# Side-chain replacements in a minibinder against RsgA

The target is the CP-type G domain of the small ribosomal subunit biogenesis GTPase RsgA from Opitutus terrae.

Target sequence: AEQVLATNVDTVFLVTGLDRDFNLRRIERYLAVARASEAQPVVVLNKSDLHPDARGAEAEVRRITRTAPVVTLSAARGDGIAALAPWLVPGATVALLGSSGAGKSTLINRLLGKQRQDTGPLSHAMNKGRHTTTHRELLALPGGALVIDTPGLREL

Starting binder sequence: RIEVYKEIDKNGIITKAILHDYDKNNKILSIQTLYLDPDDPYIELTVYEGDKKTKFIADKDYPGYTVSTYKVDKKGNEKLIAIYDEDGDVIWQ

Computed backbone of the complex, before any changes:
């Protein structure tokens, strides 16, 4: 098989909660970071179940993101996850950026599904390391995309 | 910051991926390698902490994973100190 040597992140999911985590200035800063890294930004508004007017909040975000896609979902309920599929095609590499309160871990667990629960060799390695929770994780999704949790982009 | 390397076959399927994770001073924190051959998957995580290196390896031929610990001198030379199974029991020392 022919091998292609690629070193890029294709897409950054900018994960923000629709609760106390919601901050338009932070979203704007994340957009700038994503664009400087040459990755396609996608704004993910999580915790839609906790906001009384999720559509209104989404509209505010769309005014500042211009052309960047915006996806509203609830990882806790599993609602709207399928809307991320266009960026999770086989061969895609996606990094997640967002605060600890944004619900990134819940979203990742939803994307991994049963595979994480049953047969996670990397998860086993991380458990044994005990203090490796500060390291970024490279995770292979069932659909053939790669996901990176807590990318270094925040450290810029 | 992160650097991602991936190998993709002619059908667009990722067959290997490596993630380098660096601290703010560009010092390596960890390297993760995934070999995604469905017949022989292999995962390796190497973590660097001062003069200590820890390597976690999982493959299909061992039920679980192993942990190898190394001491790294100032020249970068690595000396294997111990190998543990996933329960923390010493396999080699």
């Amino acid at each position: 098989a022919e091998q292609v040597l690629a070193t890029n992140v294709d897409t950054v999911f900018l994960v923000t909660g629709l609760d106390r985590d919601f901050n338009l200035r932070r979203i704007e800063r994340y957009l700038a970071v994503a664009r400087a890294s040459e990755a396609q930004p996608v704004v993910v508004l999580n915790k839609s179940d906790l906001h009384p007017d999720a559509r209104g909040a989404e509209a505010e975000v769309r005014r500042i993101t211009r052309t960047a896609p915006v996806v509203t979902l609830s990882a806790a309920r599993g609602d709207g996850i399928a809307a991320l599929a266009p960026w999770l095609v086989p061969g895609a590499t996606v990094a997640l950026l967002g605060s600890s309160g944004a619900g990134k871990s819940t979203l990742i667990n939803r994307l991994l599904g049963k595979q994480r629960q049953d047969t996670g060799p990397l998860s086993h390695a991380m458990n044994k390391g005990r203090h490796t929770t500060t390291h970024r994780e490279l995770l292979a999704l069932p659909g053939g995309a790669l996901v990176i949790d807590t990318p270094g982009l925040r450290e810029l | 910051r992160i650097e991602v390397y991936k190998e993709i076959d002619k059908n667009g399927i990722i067959t290997k991926a490596i993630l380098h994770d660096y601290d703010k001073n560009n010092k390596i924190l960890s390297i993760q390698t995934l070999y995604l051959d469905p017949d022989d998957p292999y995962i390796e995580l190497t973590v660097y902490e001062g003069d200590k290196k820890t390597k976690f390896i999982a493959d299909k031929d061992y039920p679980g994973y192993t942990v190898s610990t190394y001491k790294v001198d100032k020249k970068g030379n690595e000396k294997l100190i111990a190998i543990y199974d996933e329960d923390g029991d010493v396999i080699w020392q």

All structures and binding effects described here are computed, not measured.

## Around target Leu122 and Arg136

The first variant changes binder Ile43 to Gln, on strand 4, and is predicted to bind better. Both side chains rest against target Leu122, and binder Tyr65 gains a contact with target Pro121. Glutamine may suit a partly exposed site, packing through its methylenes while offering its amide to water. This variant becomes the parent, the best design so far, on which new replacements are made and judged.

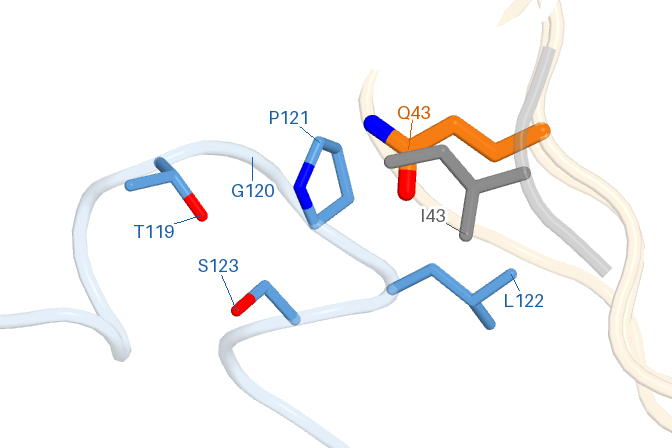
Ile43 to Gln beside target Pro121 and Leu122, with the old side chain gray, the new one orange and target residues blue. Throughout, dashed lines are the polar contacts of just the one model drawn; the text goes by what most predictions agree on, which may be fewer bonds.

Changing Asp21 to Tyr, Leu29 to Thr and Glu44 to Met lowers predicted affinity. On strand 2, Asp21 makes a salt bridge with target Arg136 and a hydrogen bond to its backbone, whereas tyrosine only grazes that residue. The other two positions hardly reach the target before or after, so losing the charge pair is the likeliest cause. The parent stays.

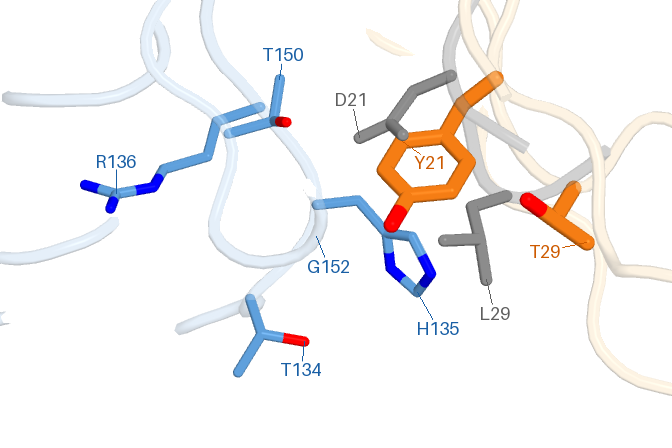
Asp21 to Tyr and Leu29 to Thr, near target His135 and Arg136.

## Across the binder's sheet

With Ile8 to Phe and Phe56 to Tyr, predicted binding is about the same. On strand 1, Phe8 gains contacts that isoleucine lacks, meeting target Leu5 and Gly91 and forming a backbone hydrogen bond with target Gln3. Either ring at binder position 56 lies against target Leu122. Losses elsewhere, including binder Asp21's hydrogen bond, may offset the gains, and neither replacement is kept.

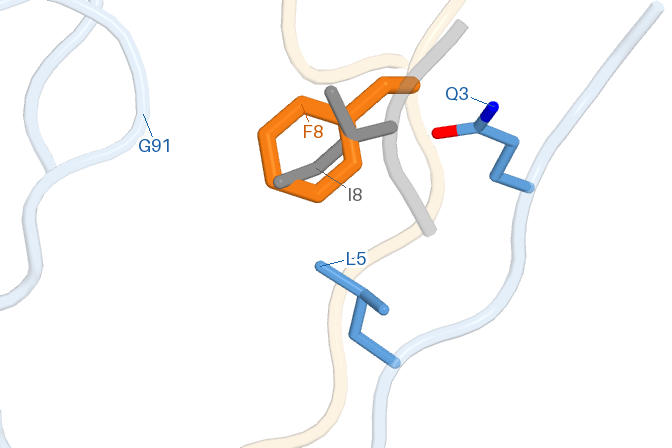
Ile8 to Phe, with target Gln3, Leu5 and Gly91.

Leu34 to Ala, Asp40 to Asn and Gln43 to Ile together have a negative predicted effect. On strand 3, Leu34 covers target Leu138, which the shorter alanine scarcely reaches, and the binder shifts on the target. Binder position 40 makes no lasting contact. Both the lost packing and the reversal of the earlier gain at position 43 probably contribute, and the variant is dropped.

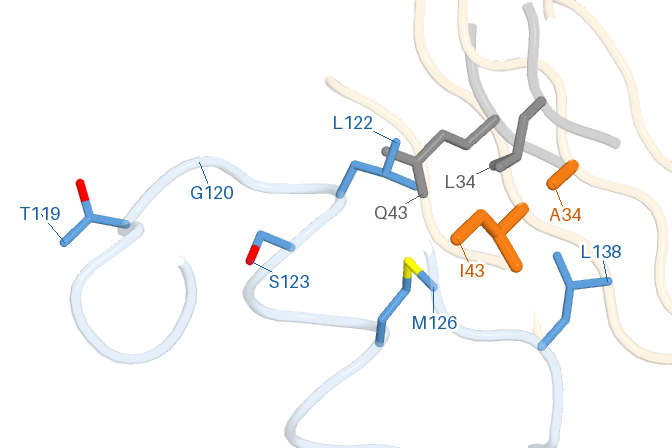
Gln43 to Ile and Leu34 to Ala, with target Leu122, Met126 and Leu138.

A variant carrying Lys6 to Pro, Thr15 to Lys and Asp21 to Glu is predicted to bind slightly worse. On strand 1, Lys6 forms a salt bridge with target Asp10 and hydrogen bonds with target Thr93 and the Gly91 backbone. Proline gives these up and generally fits strands poorly. Binder Glu21 keeps the bridge to target Arg136 and position 15 stays off the interface, so proline is the main suspect. Nothing carries forward.

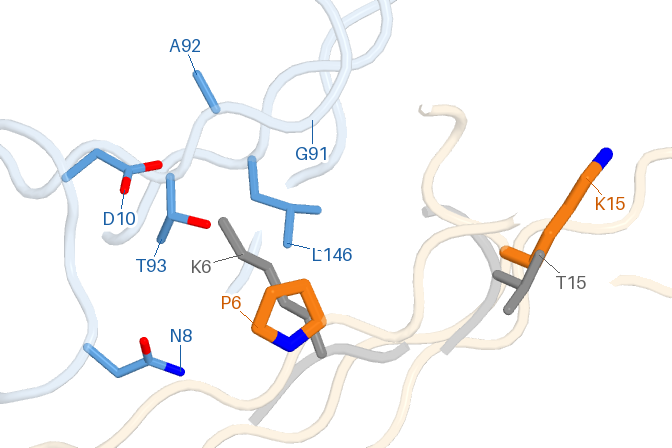
Lys6 to Pro and Thr15 to Lys, with target Asp10, Gly91 and Thr93.

Predicted affinity is higher when Arg1 to Gly accompanies Ile8 to Phe. Binder position 1 only brushes the target in either form, while Phe8 adds a backbone hydrogen bond with target Glu2. Binder Tyr5 and Lys6 also gain packing against target Ala6 and Leu146, respectively, suggesting that strand 1 settles more closely. Both replacements enter the parent.

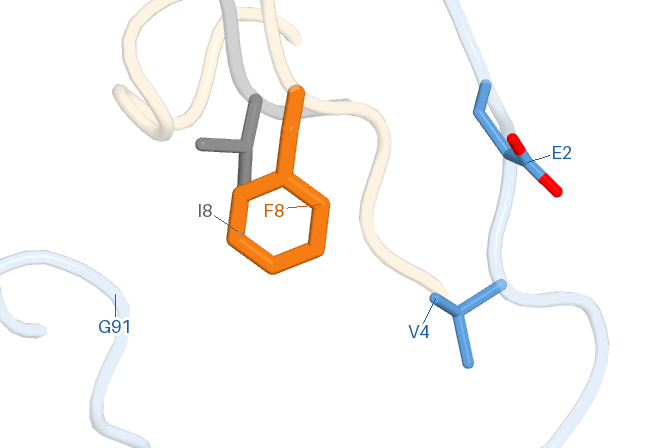
Ile8 to Phe, with target Glu2, Val4 and Gly91.

Glu7 to Phe with Phe8 to Tyr leaves predicted affinity essentially unchanged. Position 7 loses its contact with target Gln3, and position 8 its hydrogen bond with target Glu2. The binder shifts, however, and its Ile2 pairs backbone to backbone with target Thr7, which may compensate. The parent is retained.

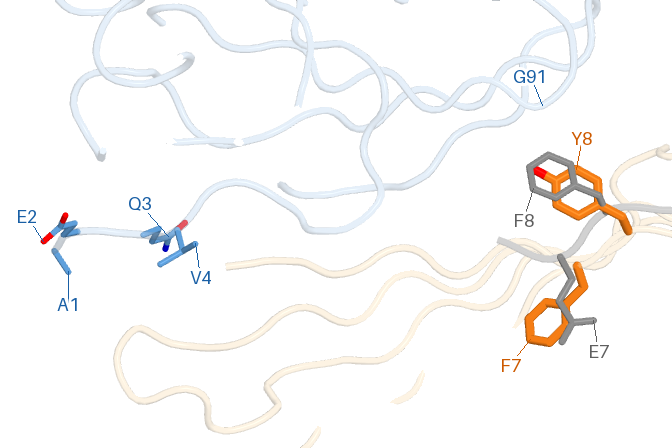
Phe8 to Tyr and Glu7 to Phe, with target Glu2, Gln3 and Gly91.

The predicted effect of Leu34 to Thr with Glu49 to Asn is negative. Threonine, shorter and more polar than leucine, makes only glancing contact with target Leu138, and binder Gln32 stops packing there too. Position 49 loses just a faint touch on target Thr133. This discarded variant, like the one with alanine, suggests that position 34 needs a sizeable hydrophobic side chain.

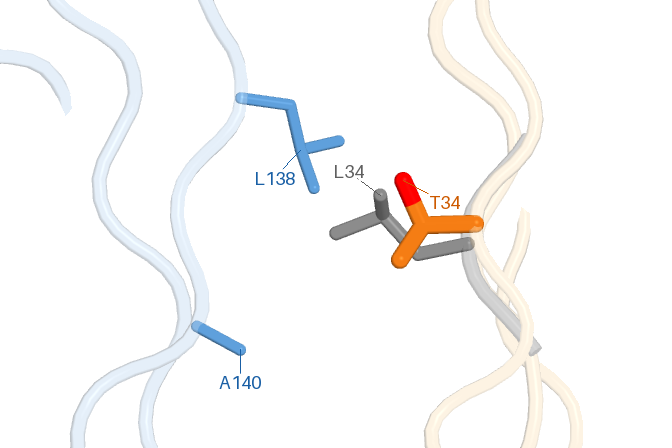
Leu34 to Thr, beside target Leu138 and Ala140.

## The binder's N-terminus, loops and interface rim

Combining Gly1 to Arg, Pro63 to Glu and Tyr65 to Phe makes little difference to predicted binding. The loop residue Tyr65 contacts target Pro121, Leu122 and Ala125 and hydrogen-bonds to target His131, while phenylalanine keeps only the Ala125 contact. The other replaced positions have little or no contact. New packing by binder Ile2 and Val4 may balance the loss, and the parent stands.

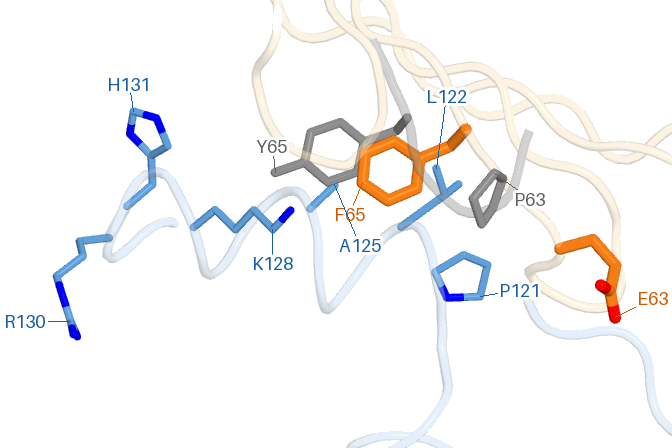
Tyr65 to Phe and Pro63 to Glu, with target Pro121, Leu122, Ala125 and His131.

On its own, Gly1 to Arg has a slightly negative predicted effect. The arginine finds no stable partner, and binder Tyr65 loses contact with target Leu122. This suggests that glycine supplied some of the earlier gain, although the local contacts do not explain why. Gly1 stays.

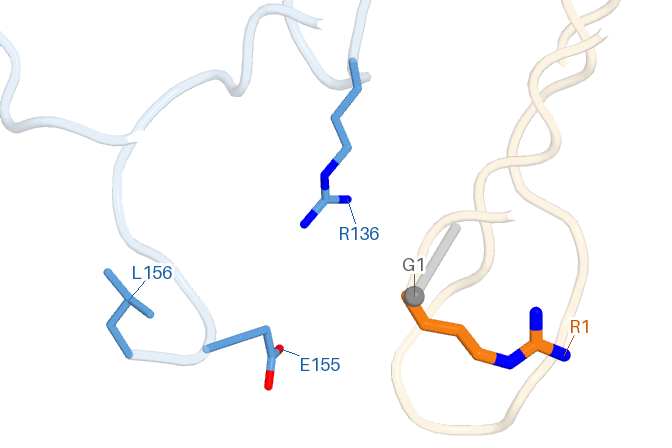
Gly1 to Arg, with target Arg136, Glu155 and Leu156.

Lys10 to Glu, Ser30 to Tyr and Glu86 to Gln give a variant predicted to bind slightly better. On strand 3, serine just reaches target His135, whereas tyrosine lies against target His135 and Arg136 and hydrogen-bonds to the latter's backbone. Binder position 10 remains out of contact, and position 86 loses a hydrogen bond to target Arg130. Tyr30 is the plausible source of the gain, though it is not tested alone. All three join the parent.

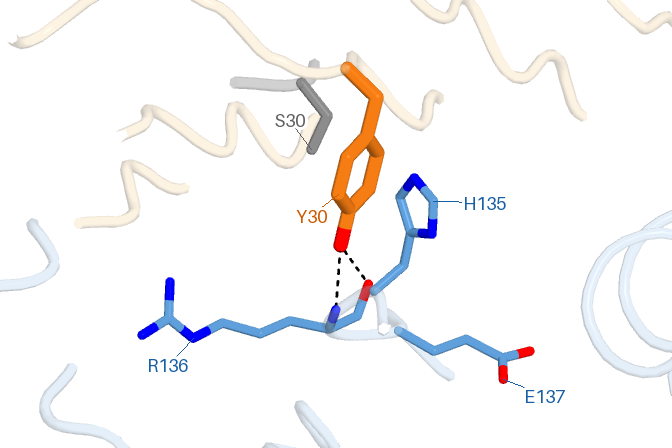
Ser30 to Tyr, with target His135, Arg136 and Glu137.

## Facing the target helix at Pro121 to Met126

Predicted affinity falls with Phe56 to Tyr and Asp89 to Asn. On strand 5, Phe56 sits against target Arg130 and His131, but tyrosine meets target Ala125 instead. Binder position 89 has no lasting contact in either form. Farther away, binder Lys6 loses its salt bridge with target Asp10, which may matter as much as the ring's move. The pair is set aside.

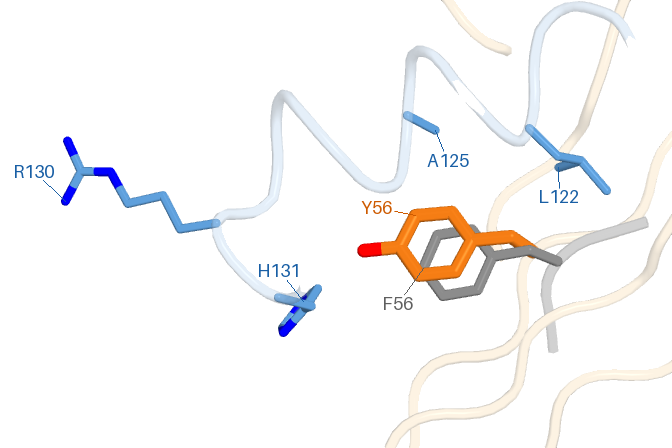
Phe56 to Tyr, among target Leu122, Ala125, Arg130 and His131.

Pro63 to Glu alone has a roughly neutral predicted effect. Proline makes no sustained contact from this loop, and glutamate only skims target Gln117, so the position probably adds little to the interface. The parent keeps proline.

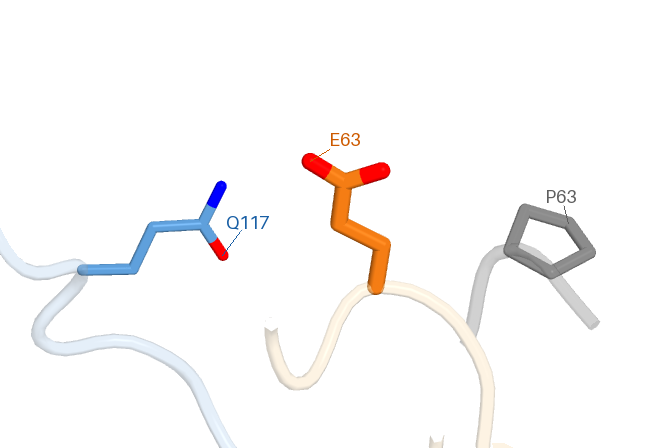
Pro63 to Glu near target Gln117, with the old binder superimposed on the new pose.

Changing Tyr65 to Trp is predicted to weaken binding. Tryptophan still meets target Pro121 and Leu122 but loses target Ala125, and binder Ile2 and Ala17 lose packing against target Ile148 and Leu146, respectively. The larger ring may fit the helix less well and disturb how the sheet sits. Tyr65 is retained.

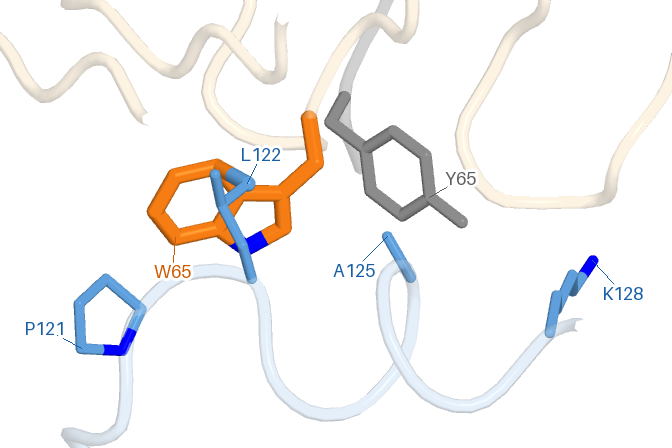
Tyr65 to Trp, with target Pro121, Leu122 and Ala125.

With Phe8 to Thr and Gln43 to Met, predicted affinity is far lower. Threonine loses the light touch that Phe8 now makes on target Gly91, while methionine reaches beyond target Leu122 to Ala125 and Met126. The binder shifts, and its Val4 loses a backbone hydrogen bond with target Thr7. Extra packing at the helix may come at the expense of strand 1, but the two replacements cannot be separated. Neither is kept.

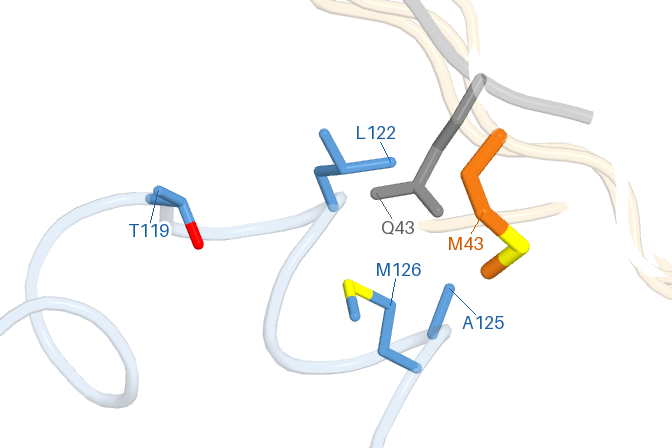
Gln43 to Met, with target Leu122, Ala125 and Met126.

A variant with Phe56 to Tyr, Pro63 to Glu and Ile91 to Leu is predicted to bind about as well as the parent. Here Tyr56 trades target Arg130 for Ala125 while keeping target His131 and adding a hydrogen bond to it. The two loop positions have little or no contact. Tyrosine thus appears tolerable in some combinations without offering a clear benefit, and the parent is unchanged.

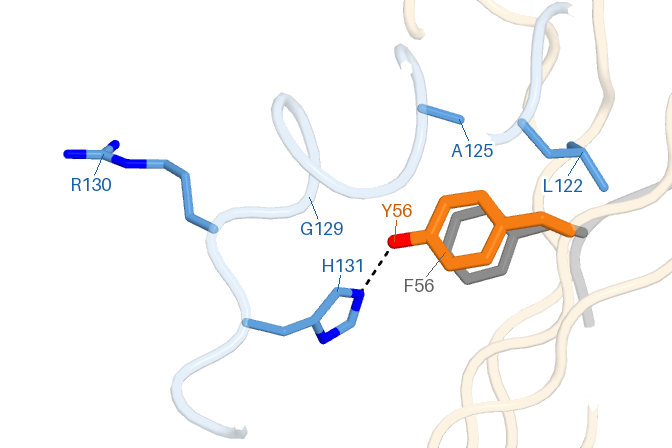
Phe56 to Tyr, with target Ala125, Arg130 and His131.

## Along target Arg136 to Leu138

For Leu19 to Asp, on strand 2, the predicted effect is negative. Leucine lies across target Arg136, Glu137 and Leu138. Aspartate exchanges that packing for a salt bridge with Arg136, while binder Lys6 loses its bridge to target Asp10. The new charge pair probably cannot repay these losses and the cost of stripping water from a carboxylate. Leu19 stays.

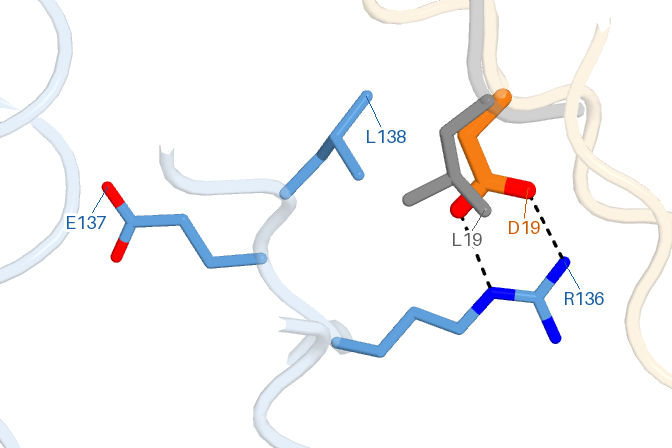
Leu19 to Asp, with target Arg136, Glu137 and Leu138.

## The interface as a whole

The best design overall carries Arg1 to Gly, Ile8 to Phe, Lys10 to Glu, Ser30 to Tyr, Ile43 to Gln and Glu86 to Gln. It is predicted to bind far better than the starting design, and its interface is modelled with moderate confidence.

Final binder sequence: GIEVYKEFDENGIITKAILHDYDKNNKILYIQTLYLDPDDPYQELTVYEGDKKTKFIADKDYPGYTVSTYKVDKKGNEKLIAIYDQDGDVIWQ

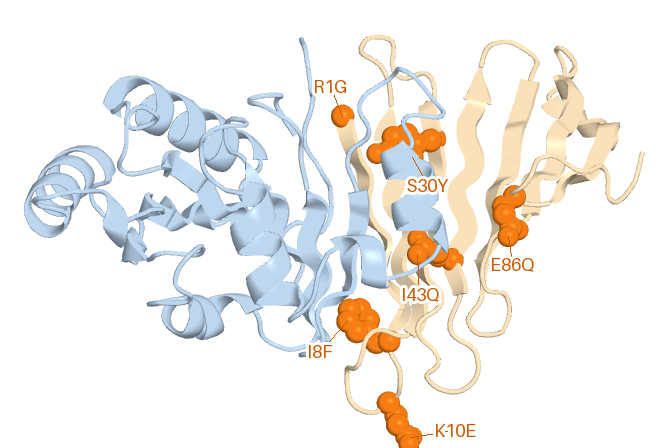
The final complex, with the target pale blue, the binder pale orange and side chains that differ from the start as orange spheres.

The predictions favor a binder that combines hydrophobic packing with well-placed polar anchors. Binder Ile2, Ile14, Ala17, Leu19 and Leu34 cover the target patch formed by Leu138, Leu146 and Ile148. Around it, binder Val4 pairs with the backbone of target Thr7, Lys6 supplies a positive charge for target Asp10, and an acidic residue at position 21 meets target Arg136. Tyrosine at binder position 30 appears to extend that site, and glycine is slightly preferred to arginine at position 1.

At the target helix, the predictions favor glutamine over isoleucine at binder position 43 and tyrosine over tryptophan at position 65. Binder Leu45 covers target Met126, and binder Phe56 reaches target Arg130 and His131.

They disfavor aspartate at binder position 19 and, on the less direct evidence of combined replacements, small or polar residues at 34, proline at 6, loss of the charge at 21, and threonine at 8 together with methionine at 43. A new local contact is most promising when the existing packing, salt bridges and backbone pairing survive alongside it.